# A helical minibinder against flagellar protein FlgN

The starting design was an 86-residue minibinder with two helices, the second of which lay along the helices of its target, flagellar protein FlgN from a Bacillota bacterium. Every structure and binding effect described here was computed, not measured.

Target sequence: MNSDNTNDNIIREYREGLQAQIGILETLYRLAGRKREALLKEDLKALPGIIQEEEEELAKFKSLGTLDEEVPGEPAPGIRELLMEREFLARQIREMNFFNHELIEDSLAYIRFSLQLFQGQPDSSLYGTGGIKETPTVNSLIDMRG

Starting binder sequence: SPAEDMRRIQALLAKAQRDYADYKKQLDDFEREEAEHPELVQGDPDGPEATRRRAERKSLFARLLYLFAAEIAVLITMVLIAILGV

The two are predicted to dock like this:
Amino acid sequence: MNSDNTNDNIIREYREGLQAQIGILETLYRLAGRKREALLKEDLKALPGIIQEEEEELAKFKSLGTLDEEVPGEPAPGIRELLMEREFLARQIREMNFFNHELIEDSLAYIRFSLQLFQGQPDSSLYGTGGIKETPTVNSLIDMRG
Amino acid sequence: SPAEDMRRIQALLAKAQRDYADYKKQLDDFEREEAEHPELVQGDPDGPEATRRRAERKSLFARLLYLFAAEIAVLITMVLIAILGV
Repeated sequence: MNSDNTNDNIIREYREGLQAQIGILETLYRLAGRKREALLKEDLKALPGIIQEEEEELAKFKSLGTLDEEVPGEPAPGIRELLMEREFLARQIREMNFFNHELIEDSLAYIRFSLQLFQGQPDSSLYGTGGIKETPTVNSLIDMRG
Repeated sequence: SPAEDMRRIQALLAKAQRDYADYKKQLDDFEREEAEHPELVQGDPDGPEATRRRAERKSLFARLLYLFAAEIAVLITMVLIAILGV
């Protein structure tokens, strides 16, 4: 009787830990979606706020740490479904973060390529015209090299 | 192999951190140059030098912000793998 009550308390605390992890993962997934939209729109002003919220949620997740079930054997009813939901959310976050990382790499490559074009130009002609002359496009300069 | 995924993610993090440090140093050097040479910012605000410096500052800031966004995404993914094994 007393060991049954102890096991029920352990299972309840484990379930509550899983639910807390799932809540944080739901927030991280929502933030990854907001980050994706900001990246697609090139909305740099939105990124710092999103990143700050990501850092806060990550800190919460790390503070929960690993949830080890102390009762061996098959999971209690309902626990298996929570574990499956947690794994699904984690995979969705991972896929979105990978996609967002690729968007960022594309943006950085474009910036680096544009800088190389400006560094190769003679002094002052673009700045001295006050915008009268058009800046050469990336494609036109690539064609000159090719 | 399972180890290749972890190595790839760790390499992405290391690269993002190195690139961030490099651009952060460039921004710090840029700002130090202005502090040591006030004439760079005292001229015509619509002149070619002022325009170039504003564009360079915006470019450095944008690159740092993108790299920081990438670093956090990689860190989140690594923590999820480390704690959850996914």

Binder Leu65 and Tyr66 met a hydrophobic patch around target Leu44 and Leu47, with Tyr66 reaching across to target Ile104, Leu108 and Ile111. In the middle of the interface, the backbones of binder Ala69 and Ala73 hydrogen-bonded to target Lys35 and Asn97, while binder Ile72 and Ile76 covered target Ile51 and Leu58. Farther along, binder Val79, Leu80, Ile83 and Leu84 gathered around target Phe61. The binder's first helix contributed Arg8 and Leu12.

Each trial changed the best binder so far, called the parent sequence, and was compared with it.

## Trial 1

Ala69Asp + Val74Ser + Ile76Phe was called far worse for predicted binding. In the parent, Ala69 had sat against target Lys35 and Ile51, Ile76 had rested on target Leu28, Glu54 and Leu58, and Val74 had grazed target His101. The variant could not be placed reliably. A charge at 69 or a ring at 76 may have disrupted a close fit.

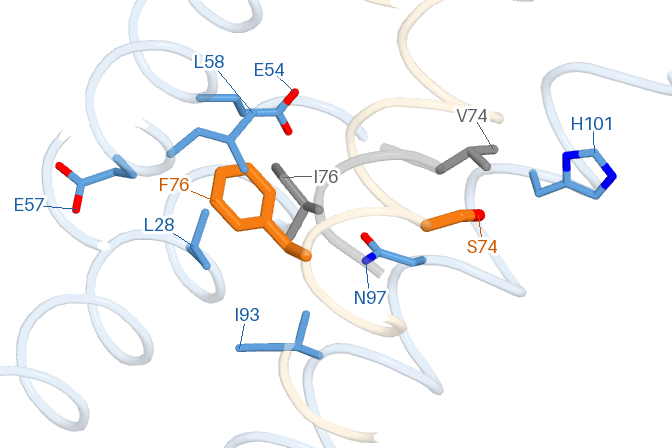
Ile76Phe and Val74Ser, with old side chains in gray, new ones in orange, and target residues including Leu28, Leu58 and His101 in blue. Only one of the repeated predictions is pictured each time, with dashes for its possible hydrogen bonds; a bond that most other predictions lack is treated as absent in the text.

## Trial 2

Applied to the parent sequence, Leu12Met + Leu65Ala was predicted to be about binding-neutral. Ala65 gave up the leucine's packing on target Leu44, Leu47 and Pro48, only brushing Leu47 and Ile51. Met12 kept target His101 and added Phe98, and binder Ile83 gained target Thr66. Either the leucine at 65 was dispensable or these gains offset its loss.

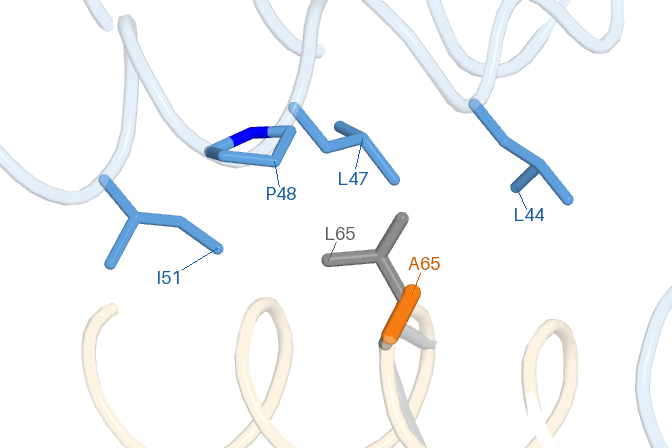
Leu65Ala beside target Leu44, Leu47, Pro48 and Ile51.

## Trial 3

The Ile72Arg + Ile76Val variant was compared with the parent sequence, and its computed binding was judged worse. Arg72 formed a salt bridge with target Glu55 but left Glu54, and the shorter Val76 no longer reached target Leu28. The binder shifted, losing packing elsewhere on target Phe61, Ala90 and Ile111. The new charge pair apparently did not repay the lost hydrophobic contact.

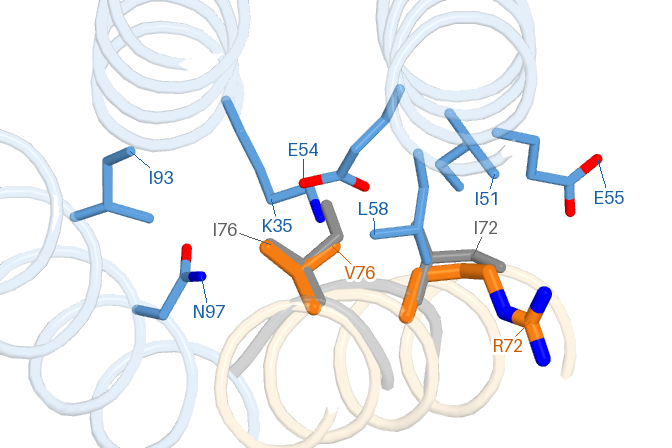
Ile76Val and Ile72Arg with target Ile51, Glu54, Glu55 and Leu58.

## Trial 4

Leu65Asn + Ala69Leu + Leu80His had a strongly unfavorable effect on predicted binding. Leu80 had occupied a nonpolar site formed by target Leu25, Phe61, Ala90 and Ile93. No dependable arrangement emerged for the variant, so its contacts could not be read. Added polarity at 65 and 80 and added bulk at 69 were all plausible causes.

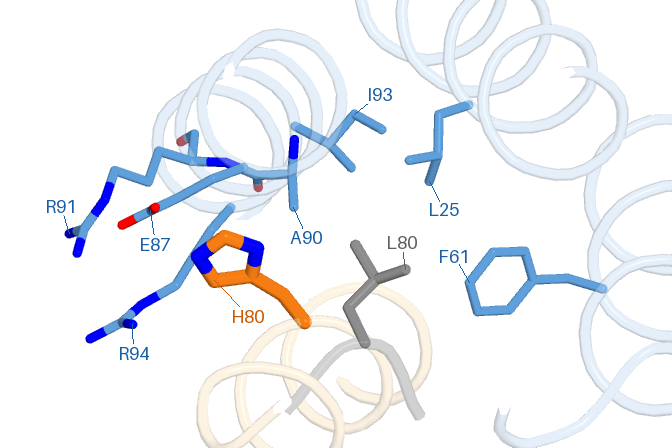
Leu80His, laid onto the parent's pose, among target Leu25, Phe61, Ala90 and Ile93.

## Trial 5

For Leu65Val + Tyr66Ile, the prediction was worse binding. Tyr66 had spanned target Leu39, Leu44, Leu47, Ile104, Ser107, Leu108 and Ile111, of which isoleucine retained only Leu44, Ile104 and Leu108. Val65 also lost target Leu44. Both new side chains were hydrophobic, which suggested that this patch required reach and shape as well.

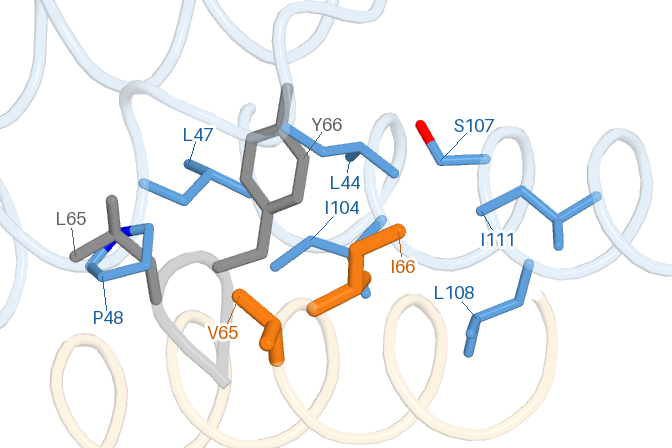
Tyr66Ile and Leu65Val with target Leu44, Leu47, Ile104 and Leu108.

## Trial 6

Introduced into the parent sequence, Ser59His + Tyr66Trp was predicted to disfavor binding. His59 packed against target Ile111, which serine had only skimmed. Trp66, however, lost target Leu47, Leu108 and Ile111, and the binder moved. The larger ring system probably could not settle into the space that tyrosine had filled.

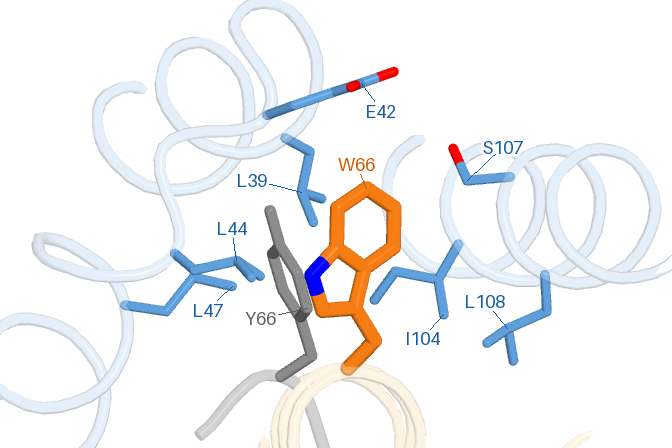
Tyr66Trp with target Leu39, Leu44, Ile104 and Ser107.

## Trial 7

The Leu12Ser + Ile83Asn variant was judged about equivalent to the parent sequence in modelled binding. Ser12 kept only a light touch on target His101, and Asn83 held target Phe61 but not Gly65. The pose shifted, and binder Val79 left target Lys62. Tolerance of both polar replacements suggested that these positions were peripheral.

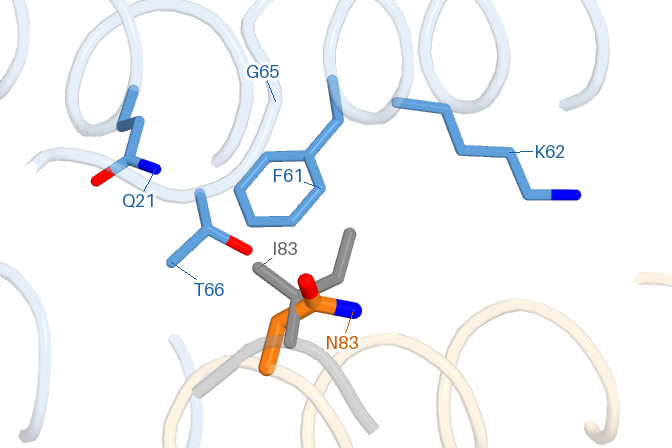
Ile83Asn near target Phe61, Lys62 and Gly65.

## Trial 8

Leu12Val + Arg52Tyr + Leu84Asn had a roughly neutral effect on predicted binding. Val12 scarcely reached target His101, and Asn84 gave up target Phe61 and Arg86. Tyr52 hydrogen-bonded to target Gln119, whereas arginine had made no lasting contact. Elsewhere the binder gained packing on target Arg86 and Arg94 and lost some on Leu25, Glu54 and Lys62, so gains and losses may have cancelled.

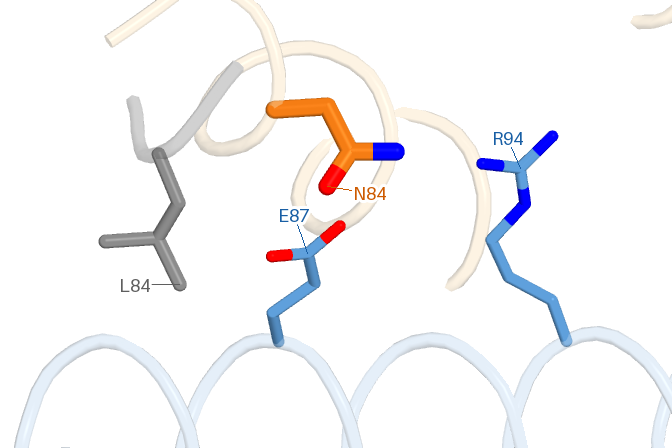
Leu84Asn near target Glu87 and Arg94, with the parent laid onto the variant's pose.

## Trial 9

The computed call on Leu65Phe + Ala70Leu + Ile83Asn was far worse binding. As the binder shifted, Phe65 left the patch around target Leu44 for Ile111, Leu70 lost the alanine's contact with target Ile104, and Asn83 came away from target Phe61. Since Ile83Asn had been tolerated in trial 7, extra bulk at 65 or 70 was the likelier cause.

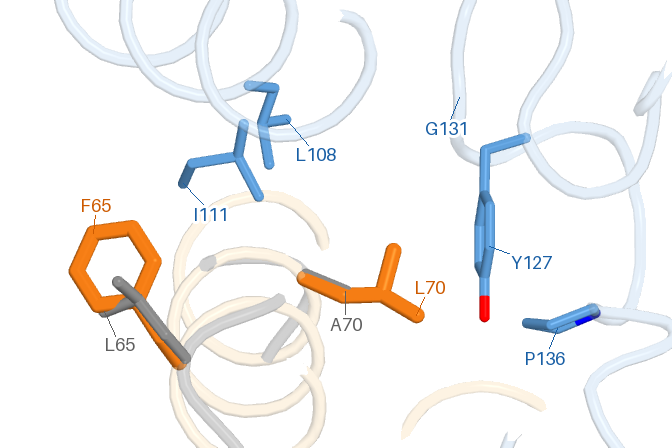
Leu65Phe and Ala70Leu near target Leu108, Ile111 and Pro136, with the parent laid onto the variant's pose.

## Trial 10

Applied to the parent sequence, Leu12Asp + Ala69Phe + Ile83Asp strongly disfavored predicted binding. Phe69 lost the backbone hydrogen bond to target Lys35 and traded Ile51 for Asn97, Asn100 and Ile104. In the shifted pose, binder Ile72 left target Ile51 and Glu54. Asp12 had no stable partner, although Asp83 paired with target Arg86. The ring at 69 may have levered the helix out of place.

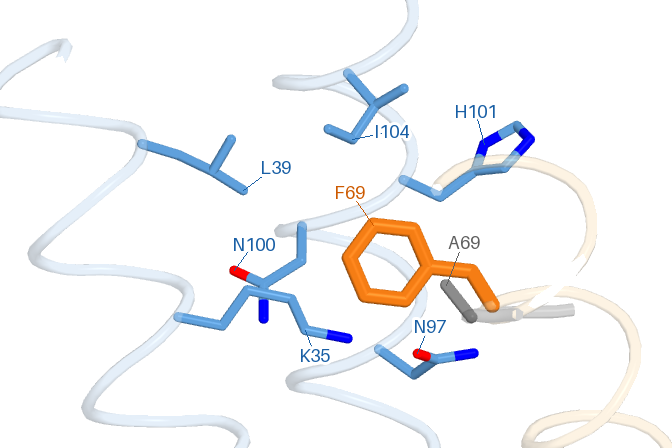
Ala69Phe among target Lys35, Asn97, Asn100 and Ile104, with the parent laid onto the variant's pose.

## Trial 11

The Glu56Ile + Phe68Val variant was compared with the parent sequence, and its predicted binding was judged better. Glu56 had made no consistent contact, whereas Ile56 packed against target Leu115. Val68 kept the contact that phenylalanine had made with target Ile51. Extending the hydrophobic face toward target Leu115 was a plausible explanation, though neither change was tested alone. This variant replaced the starting design as the parent sequence.

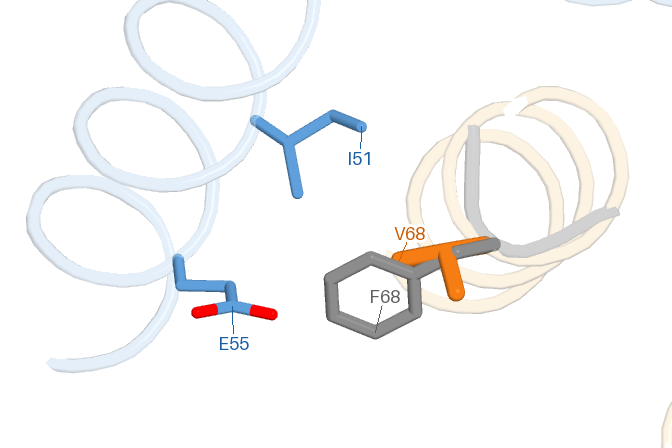
Phe68Val beside target Ile51 and Glu55.

## Trial 12

Leu12Phe + Tyr66Ala was highly unfavorable for computed binding. The tyrosine's broad packing shrank to a glancing contact with target Leu108, Phe12 lost target His101, and the binder adopted a different pose. Together with trials 5 and 6, this pointed to Tyr66 as an anchor, although a second change was present each time.

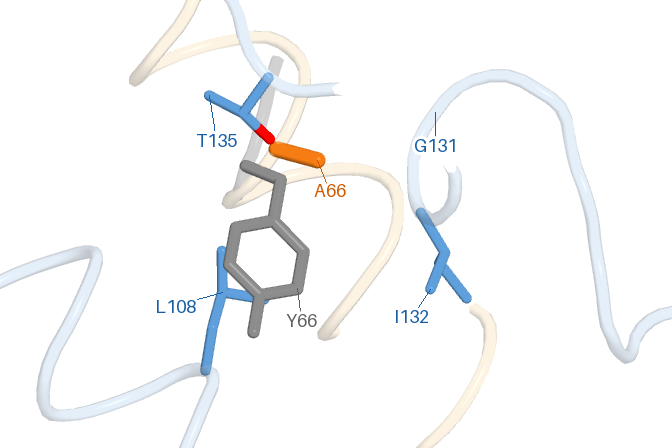
Tyr66Ala near target Leu108, Ile132 and Thr135, with the parent laid onto the variant's pose.

## Trial 13

Leu12Tyr + Ala69Gln + Val86Glu was called far worse for predicted binding. The binder sat differently, with Tyr12 away from target His101. Gln69 hydrogen-bonded to target Lys35 but lost Ile51, and Glu86 exchanged packing on target Glu87 and Ala90 for a salt bridge to Arg94. Crowding at 69 again seemed likely, even with a polar partner available.

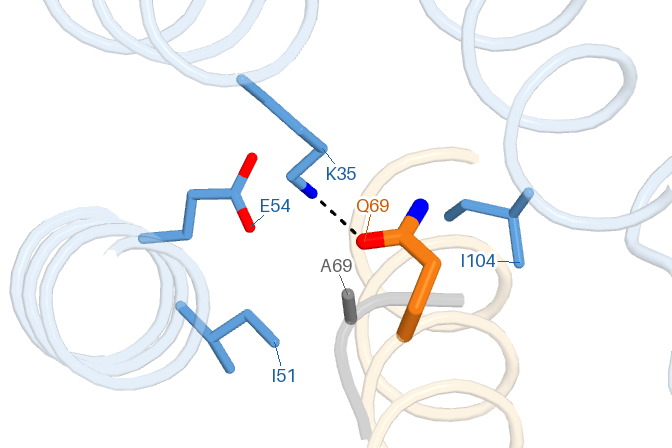
Ala69Gln with target Lys35, Ile51, Glu54 and Ile104.

## Trial 14

Made in the parent sequence, Lys15Gly + Ala69Val was predicted to disfavor binding. Val69 touched more of the target, adding Leu47 and Ile104, but lost the backbone hydrogen bond to Lys35. Binder Val68 and Ile72 came off target Ile51 and Glu54, respectively. Even valine seemed too large here, though Gly15, which lost a faint contact with target Glu105, could also have weakened the first helix.

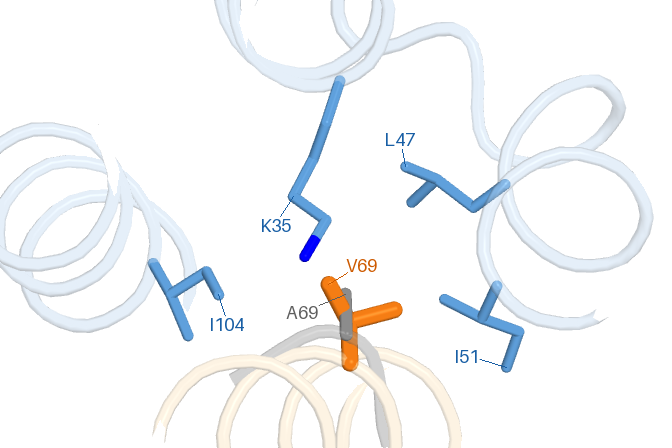
Ala69Val among target Lys35, Leu47, Ile51 and Ile104.

## Trial 15

Set against the parent sequence, the Leu65Asp + Leu75Ile variant was judged worse in modelled binding. Asp65 kept none of the leucine's contacts with target Leu44, Leu47 and Pro48, Ile75 lost a marginal contact with target Leu58, and the binder took another pose. Alanine had been tolerated at 65, so a charge beside this nonpolar patch was probably more costly than the missing packing.

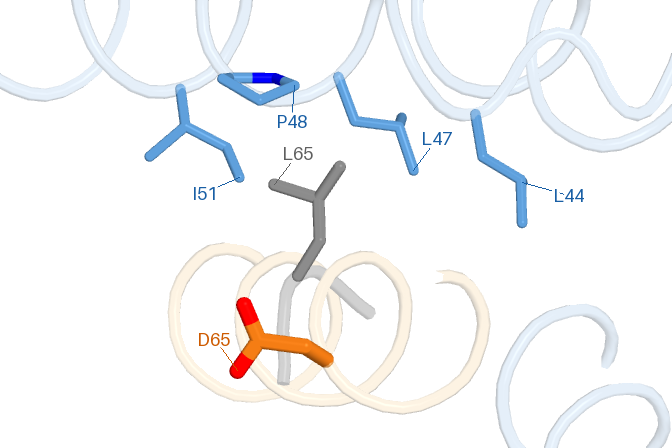
Leu65Asp with target Leu44, Leu47, Pro48 and Ile51.

## Trial 16

The predicted effect of Leu65Met + Leu80Arg was very unfavorable for binding. Arg80 abandoned the nonpolar site around target Phe61 for a salt bridge with Glu55. In this rearranged complex, Met65 lay on target Leu25, Phe61 and Arg86, far from the leucine's original patch. As in trial 4, the site around binder position 80 appeared to resist a polar side chain, though both trials also changed position 65.

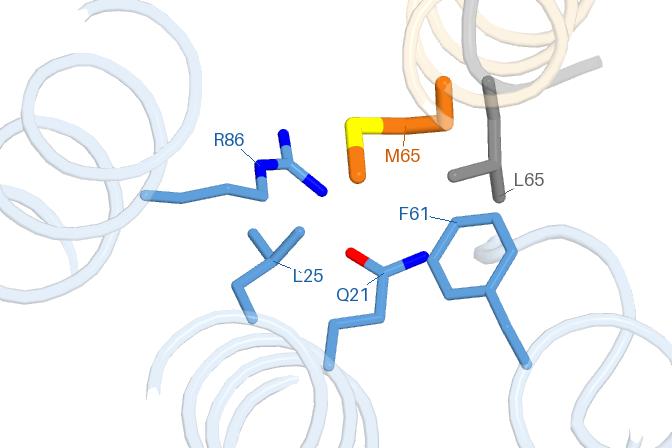
Leu65Met near target Leu25, Phe61 and Arg86, with the parent laid onto the variant's pose.

## Trial 17

For Phe30Leu + Arg63Ile + Thr77Asp, the prediction was better binding. Ile63 kept the arginine's contacts with target Leu108 and Ile111 while removing a positive charge near Arg112. Asp77 kept the threonine's hydrogen bond to target Asn97, added packing there, and placed a negative charge by target Arg94. Position 30 had no regular contact before or after.

Binder Asp19 gained a salt bridge to target Arg112. Against that, binder Arg8 and Lys15 approached like charges on the target, and packing was lost on target Phe98 and between binder Leu67 and target Leu108. Better charge matching may have helped overall, but no single change could be credited. All three were carried forward.

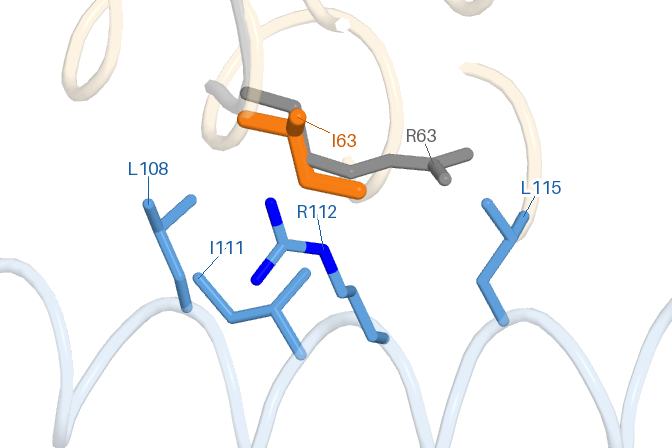
Arg63Ile with target Leu108, Ile111, Arg112 and Leu115.

## The final design

The best design carried Phe30Leu + Glu56Ile + Arg63Ile + Phe68Val + Thr77Asp. Its predicted binding was far better than that of the starting design, and its interface was modelled with confidence.

Final binder sequence: SPAEDMRRIQALLAKAQRDYADYKKQLDDLEREEAEHPELVQGDPDGPEATRRRAIRKSLFAILLYLVAAEIAVLIDMVLIAILGV

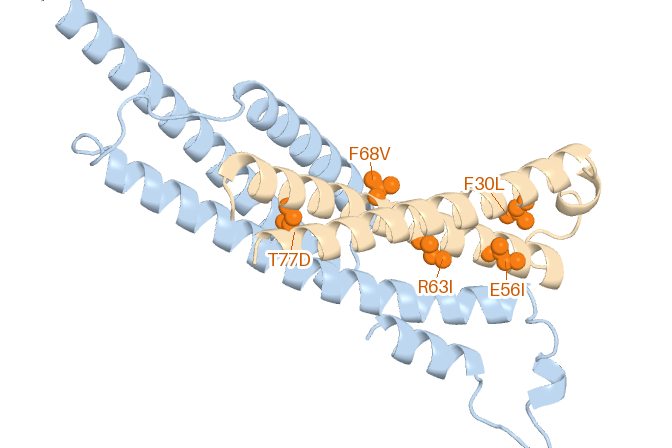
The whole final complex, with the target in pale blue, the binder in pale orange, and side chains that differ from the start as orange spheres.

## What FlgN wants from a binder

The predictions favored a long helix with a closely fitted hydrophobic face. Because changes always came in groups, the preferences at each position remained inferences. The binder's core appeared to need tyrosine at 66 between target Leu44 and Ile104, aliphatic side chains at 72 and 76 over target Ile51 and Leu58, and leucine at 80 against target Phe61. Alanine suited the close approach at 69, where every larger replacement accompanied poorer predicted binding, and possibly also at 70.

Around that core, the favored designs had isoleucines at binder 56 and 63 facing the target stretch from Leu108 to Phe118, valine at 68, and aspartate at 77 beside target Arg94 and Asn97. In the final model, binder Asp5 and Asp19 also paired with target Arg94 and Arg112. Binder positions 12, 83 and 84 accepted some polar replacements, and 65 accepted alanine.

The predictions argued against enlarging binder Ala69, replacing Tyr66, or placing charge at 65 or polarity at 80. New salt bridges did not rescue predicted binding when the hydrophobic face was displaced.